Substitutions in an antibody Fv directed at a MoaD/ThiS family protein

The target is a MoaD/ThiS family protein from Solidesulfovibrio: MSRAVSVRLLAGLARQAASAPPDGRLDLADGETVASLAARCGVDPAAVGTVLVNGRAAGPEVRLAPGDDVVFVPPITGG

The starting binder is an antibody Fv with heavy and light variable domains: VH: EVKLVESGGGLVKPGGSLKLSCAASGFTLEEYFVSWVRQTPEKRLEWVVSILFDDYKLYLDSVKGRFTVSRDNARNILYLQMTSLRSEDTAMYFCARFRQDEEDGYFIIDVWGAGTSVTVSS VL: DVLMTQTPLSLPVSLGDQASISCRSSQTLLNSDGNNLVDWFLQKPGQSPKLLIYKGSNRESGVPDRFSGSGSGTDFTLKISRVEAEDLGVYYCFQGLQVPYTFGGGTKLEIK

The site spans strands and loops of the target. The binder's heavy chain covers a largely nonpolar patch around target Leu10, Val71 and Val73, along with Thr50 and the stretch from Pro74 to Gly79. The light chain meets the target loop carrying Gly55, Arg56, Ala57 and Glu61. Numbering is sequential along each chain and follows no antibody scheme, and residues called heavy or light belong to the binder.

All structures and binding effects here are computed, not measured. Each step modifies the best design so far, called the reference, and is compared with it.

1. Light leucine 97, in CDR-L3, goes to glutamine. The leucine rests against target Arg56 and shares a backbone hydrogen bond with Ala57. Is the variant predicted to outperform the reference at binding? No, it is predicted to underperform, and the leucine stays. The glutamine makes a backbone hydrogen bond with target Arg56, but both original contacts are gone. A polar amide may be a poorer partner than leucine for the hydrocarbon part of the arginine side chain.

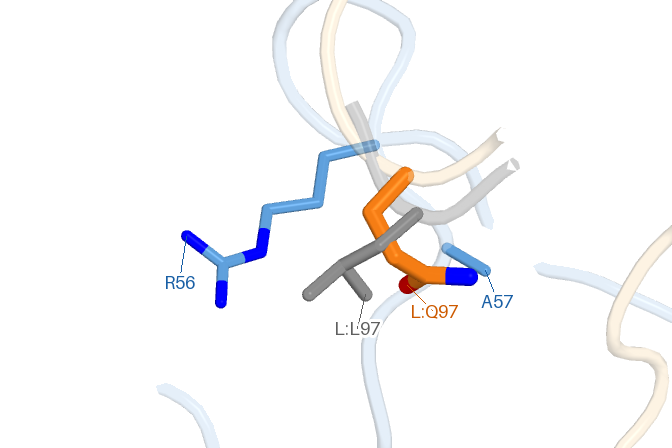
Light leucine 97 to glutamine, with the old side chain in gray, the new one in orange, and target Arg56 and Ala57 in blue. Here and below, any dashes link polar atoms that lie close in one sampled model; only those that persist from model to model count as bonds in the text.

2. Heavy leucine 52, in CDR-H2, goes to histidine. The leucine lies against target Leu10 and Val73. Does the variant lose or gain predicted affinity? Neither to any clear degree, so the reference is unchanged. The histidine only grazes target Leu10, Val73 and Ile76. Packing is also lost between heavy Phe53 and target Ile76, and between light Ser32 and target Glu61. The contacts do not explain why this looser fit fares about as well.

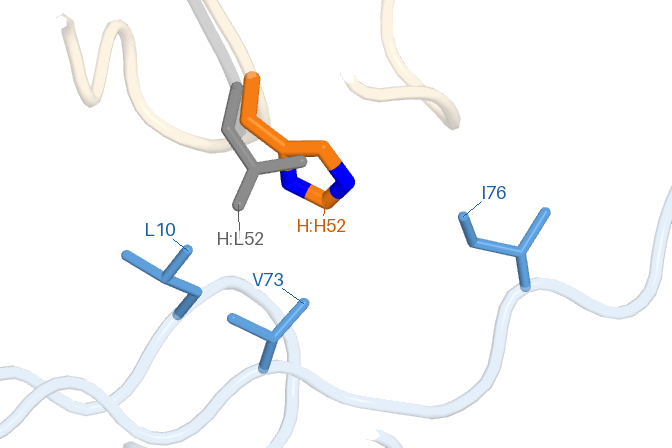
Heavy leucine 52 to histidine, with target Leu10, Val73 and Ile76.

3. Heavy tyrosine 32 goes to phenylalanine, and light glutamine 98 to leucine. The tyrosine, in CDR-H1, contacts target Ile76 and Gly78 and hydrogen-bonds to the Gly78 backbone. The glutamine, in CDR-L3, leans on target Arg56. Is the pair expected to increase affinity? No, a decrease is expected, and neither substitution is kept. The variant cannot be placed reliably on the target. Both substitutions remove hydrogen-bonding groups, a hydroxyl and an amide, and either loss could be responsible.

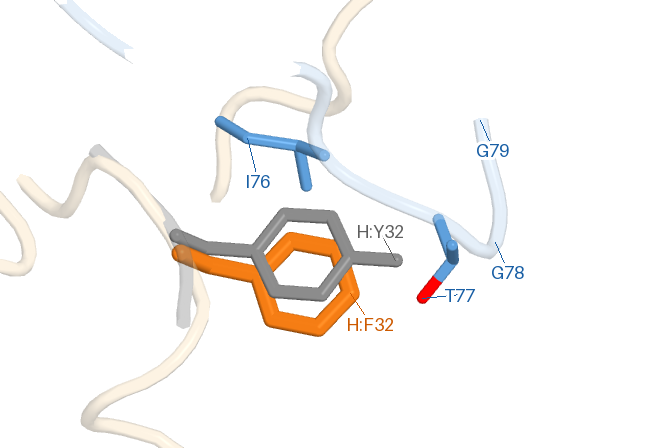
Heavy tyrosine 32 to phenylalanine, overlaid on the reference pose, with target Ile76, Thr77, Gly78 and Gly79.

4. Heavy aspartate 55 goes to glutamine, and light serine 32 to glycine. The aspartate, in CDR-H2, just brushes target Arg8, while the serine, in CDR-L1, touches and hydrogen-bonds to target Glu61. Is modelled binding better or worse than that of the reference? Far worse, and the pair is set aside. No dependable bound arrangement emerges. Removing a negative charge near target Arg8 may hurt, as may removing the hydroxyl beside Glu61, but this step cannot separate the two.

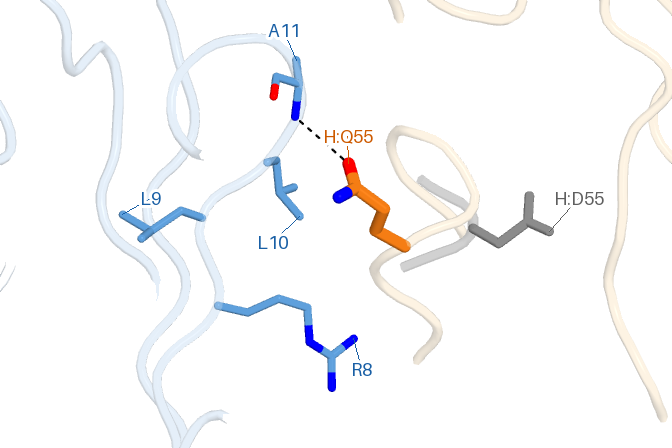
Heavy aspartate 55 to glutamine, with target Arg8, Leu9, Leu10 and Ala11.

5. Heavy tyrosine 56, in CDR-H2, goes to glycine. The tyrosine lies across target Arg8, Leu10, Leu52 and Val71. Is predicted binding diminished? Yes, greatly, so the tyrosine remains. How the variant would sit on the target is uncertain. Glycine has no side chain to replace the broad aromatic ring, so it probably leaves this patch uncovered, and it may also loosen the binder's loop.

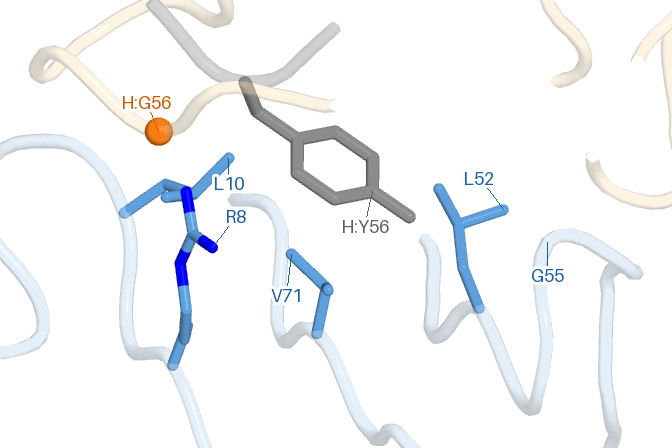
Heavy tyrosine 56 to glycine, with target Arg8, Leu10, Leu52, Gly55 and Val71.

6. Light leucine 97 goes to serine, replacing the side chain that meets target Arg56 next to the backbone bond with Ala57. Does this variant outperform the reference in computed binding? No, it underperforms and is not carried forward. Its contacts cannot be assigned with confidence. Serine is small and polar where glutamine is long and polar, so the two results together suggest that leucine's nonpolar surface is what matters.

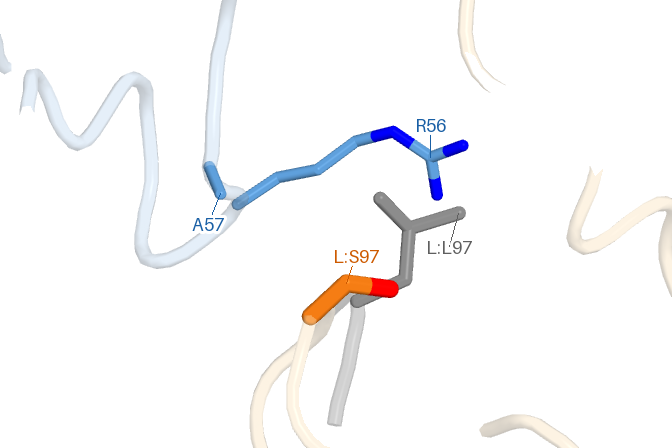
Light leucine 97 to serine, with target Arg56 and Ala57.

7. Heavy aspartate 54, in CDR-H2, goes to leucine. The aspartate side chain hydrogen-bonds to the backbone of target Ala11, and its own backbone bonds to target Arg8. Is affinity predicted to be lost or gained? A large loss is predicted, and the aspartate is retained. There is no trustworthy model of this complex. Leucine's side chain cannot accept a hydrogen bond, so it may leave the target backbone at Ala11 without a partner.

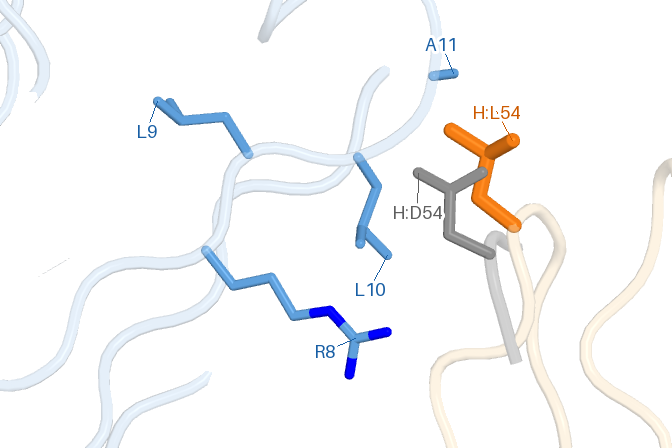
Heavy aspartate 54 to leucine, with target Arg8, Leu9, Leu10 and Ala11.

8. Light leucine 97, with its packing against target Arg56 and backbone bond to Ala57, goes to asparagine. Is an increase in affinity expected? No, the prediction is probably a decrease, though with some doubt, and the reference stands. The asparagine makes only glancing contact with target Arg56 and Ala57. It is close to leucine in shape, which again points tentatively to a need for nonpolar character.

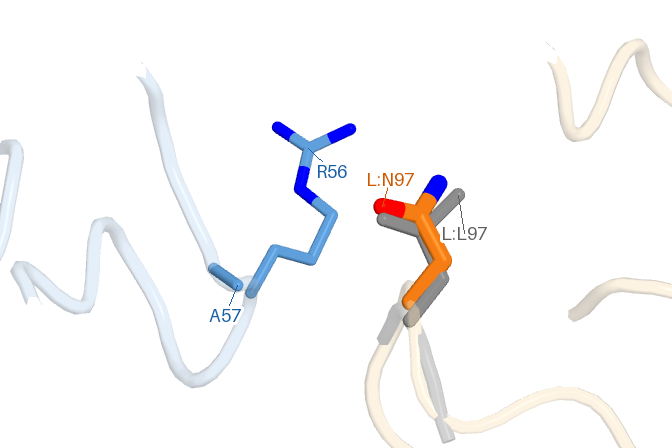
Light leucine 97 to asparagine, with target Arg56 and Ala57.

9. Heavy aspartate 55, in marginal contact with target Arg8, goes to valine. Is the variant predicted to bind better or worse than the reference? Worse, so the aspartate stays. The valine's backbone hydrogen-bonds to target Arg8, but heavy Asp54 loses its bond to target Ala11. Heavy Gln100 also loses its packing against target Gly49 and its bond to the Pro74 backbone. The branched, uncharged side chain may shift how the binder sits, at a cost that the new bond does not repay.

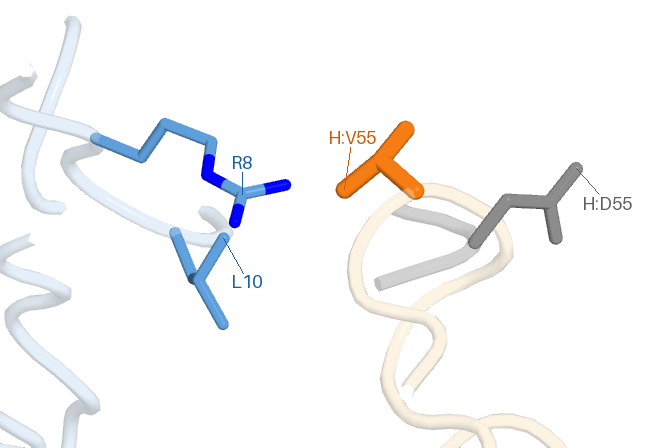
Heavy aspartate 55 to valine, with target Arg8 and Leu10.

10. Heavy glutamate 102, in CDR-H3, goes to leucine. The glutamate has no lasting contact with the target. Is modelled binding diminished? No, it is enhanced, and this variant becomes the reference. The leucine settles against target Gly49 and Pro75. Neither offers a charge to pair with glutamate, whereas a proline ring suits a nonpolar neighbor, so the added packing is a likely source of the gain.

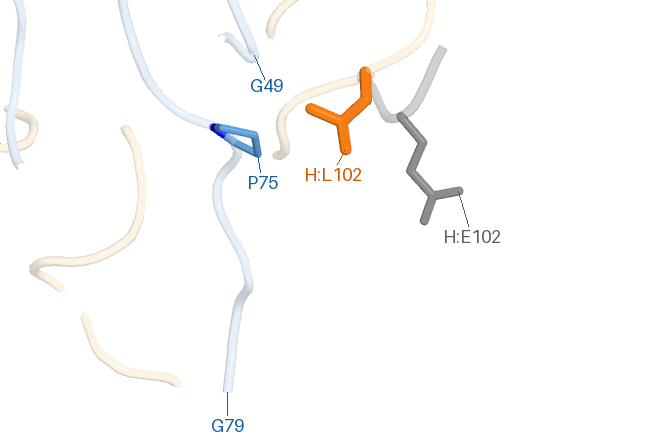
Heavy glutamate 102 to leucine, with target Gly49, Pro75 and Gly79.

11. Heavy arginine 99, in CDR-H3, goes to isoleucine. The arginine touches target Gly79 in the starting design but has no persistent target contact in the present reference. Is the variant predicted to outperform that reference? Yes, and it takes over, carrying both heavy Ile99 and Leu102. The isoleucine makes no consistent contact with the target either, so contacts do not explain the result. An effect on the shape or charge of the loop is possible.

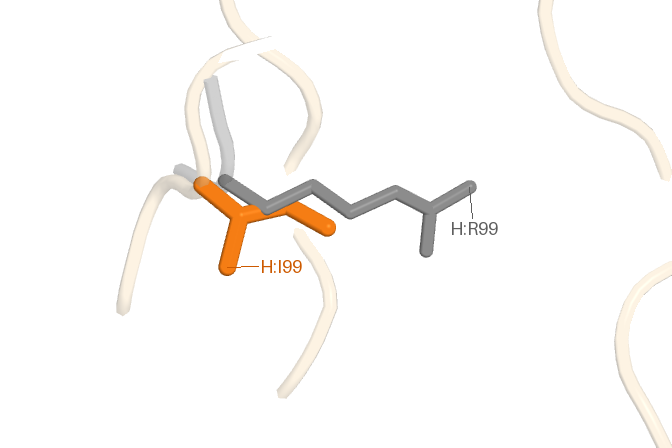
Heavy arginine 99 to isoleucine, with no target residue near enough to be drawn.

12. Heavy phenylalanine 33 goes to valine, and light leucine 30 to valine. The phenylalanine, in CDR-H1, only skims target Ile76, and the leucine, in CDR-L1, has no stable target contact. Does predicted affinity fall or rise? It rises, and both substitutions join the reference. Heavy Val33 fits against target Ile76, while light Val30 grazes target Arg56. Heavy Leu52, Phe53 and Asp54 also pick up packing against target Leu10 that the previous reference lacks. Smaller side chains may let the loops seat more closely, though neither substitution can be credited alone.

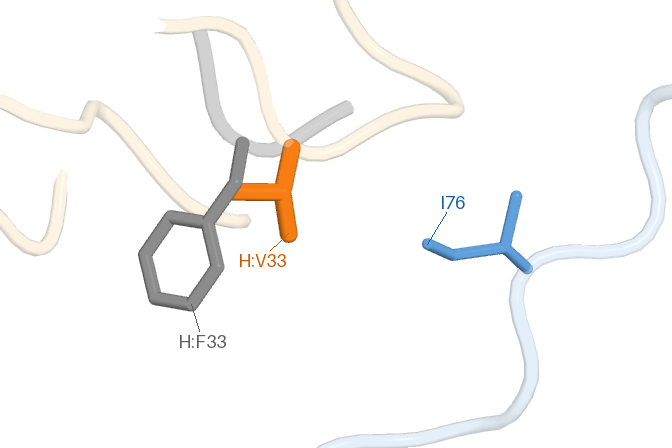
Heavy phenylalanine 33 to valine, with target Ile76.

13. Heavy tyrosine 56 goes to glutamate, and heavy glycine 105 to alanine. The tyrosine now covers target Arg8, Leu10 and Val71, and the glycine, in CDR-H3, hydrogen-bonds through its backbone to target Thr50. Are these substitutions expected to raise affinity? No, a large decrease is expected, and both are dropped. The modelling yields no reliable placement. Putting a charge in place of the ring on a largely nonpolar patch could account for this, in line with step 5, but alanine's added methyl group may also disturb CDR-H3.

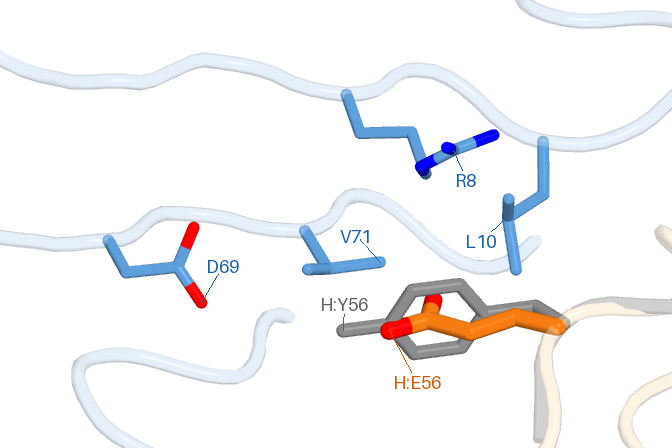
Heavy tyrosine 56 to glutamate, overlaid on the reference pose, with target Arg8, Leu10, Asp69 and Val71.

14. Heavy aspartate 54 goes to tyrosine, and light leucine 97 to glycine. The aspartate touches target Leu10 and bonds to the Ala11 backbone. The leucine rests on target Arg56 and Ala57 and keeps its backbone bond with Ala57. Does computed binding get better or worse? Far worse, leaving the reference as it is. The new contacts are too uncertain to describe. Earlier substitutions at each position lower predicted binding by themselves, so the missing carboxylate and the missing nonpolar side chain may both contribute.

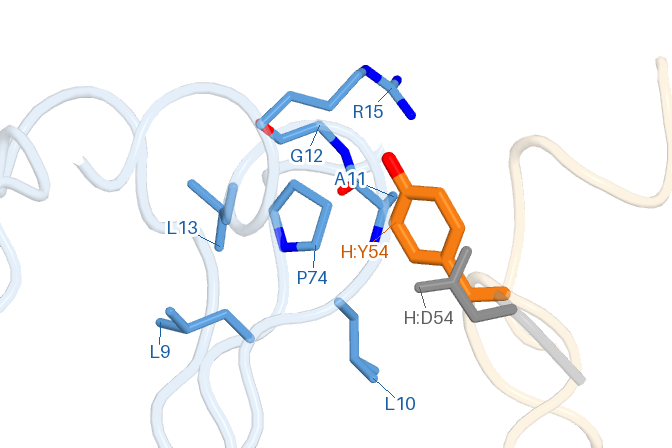
Heavy aspartate 54 to tyrosine, overlaid on the reference pose, with target residues including Leu10, Ala11, Arg15 and Pro74.

15. Heavy leucine 52, which in this reference contacts target Leu10, goes to phenylalanine. Is predicted binding diminished? No, it is about the same, and without a gain the leucine is kept. The ring reaches the target's Leu10, Leu52 and Val73, but neighboring heavy Phe53 loses its packing against target Leu10. These changes may offset each other. Together with step 2, the result suggests a position that tolerates different side chains.

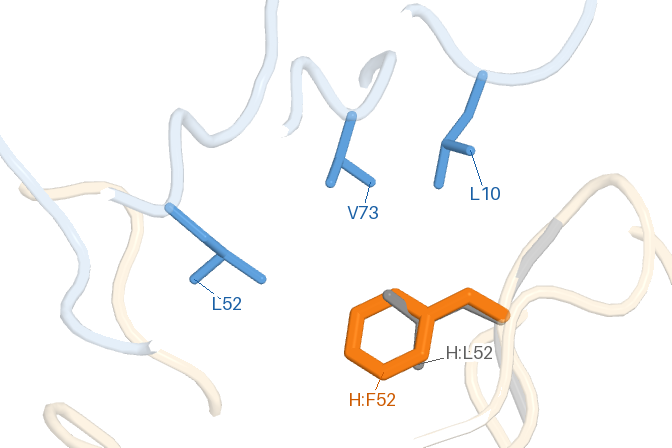
Heavy leucine 52 to phenylalanine, with target Leu10, Leu52 and Val73.

The best design overall is the one from step 12. It combines heavy phenylalanine 33 to valine, heavy arginine 99 to isoleucine, heavy glutamate 102 to leucine and light leucine 30 to valine. It is predicted to bind far better than the starting design, and its interface is modelled with confidence.

Its sequence is: VH: EVKLVESGGGLVKPGGSLKLSCAASGFTLEEYVVSWVRQTPEKRLEWVVSILFDDYKLYLDSVKGRFTVSRDNARNILYLQMTSLRSEDTAMYFCARFIQDLEDGYFIIDVWGAGTSVTVSS VL: DVLMTQTPLSLPVSLGDQASISCRSSQTLVNSDGNNLVDWFLQKPGQSPKLLIYKGSNRESGVPDRFSGSGSGTDFTLKISRVEAEDLGVYYCFQGLQVPYTFGGGTKLEIK

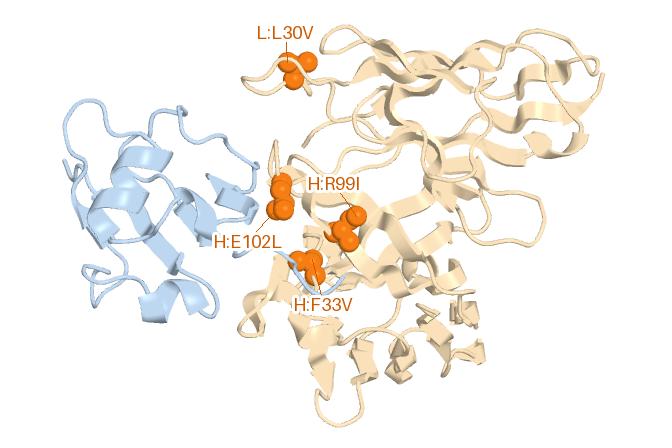
The whole final complex, with the target in pale blue, the binder in pale orange, and side chains that differ from the start as orange spheres.

Around target Arg8, Leu10, Ala11 and Val71, the predictions favor a CDR-H2 that combines aromatic packing with a backbone-directed hydrogen bond. That means tyrosine at heavy 56 and aspartate at heavy 54, with aspartate also preferred over valine at heavy 55. Heavy Phe53 spans the target surface from Leu10 to Ile76 in the model, although no step tests it. Heavy 52 accepts leucine, histidine or phenylalanine about equally.

Near target Pro75 and Ile76, the predictions favor aliphatic side chains: leucine at heavy 102 and, tested only alongside light Val30, valine at heavy 33. Isoleucine is preferred to arginine at heavy 99, apparently for an indirect reason. The modelled hydrogen bonds in this region run from heavy Gln100 and the Gly105 backbone to target Thr50, and from heavy Gln100 and Tyr32 to the backbone of the target's tail. These look worth preserving, though no step isolates them.

At target Arg56 and Ala57, the predictions favor nonpolar leucine at light 97, while light Ser32 offers a hydroxyl to target Glu61 and is replaced only in a pair that fares far worse. The changes they most clearly disfavor are removing the ring at heavy 56, exchanging the carboxylate at heavy 54 for a bulky uncharged group, and placing a polar side chain at light 97.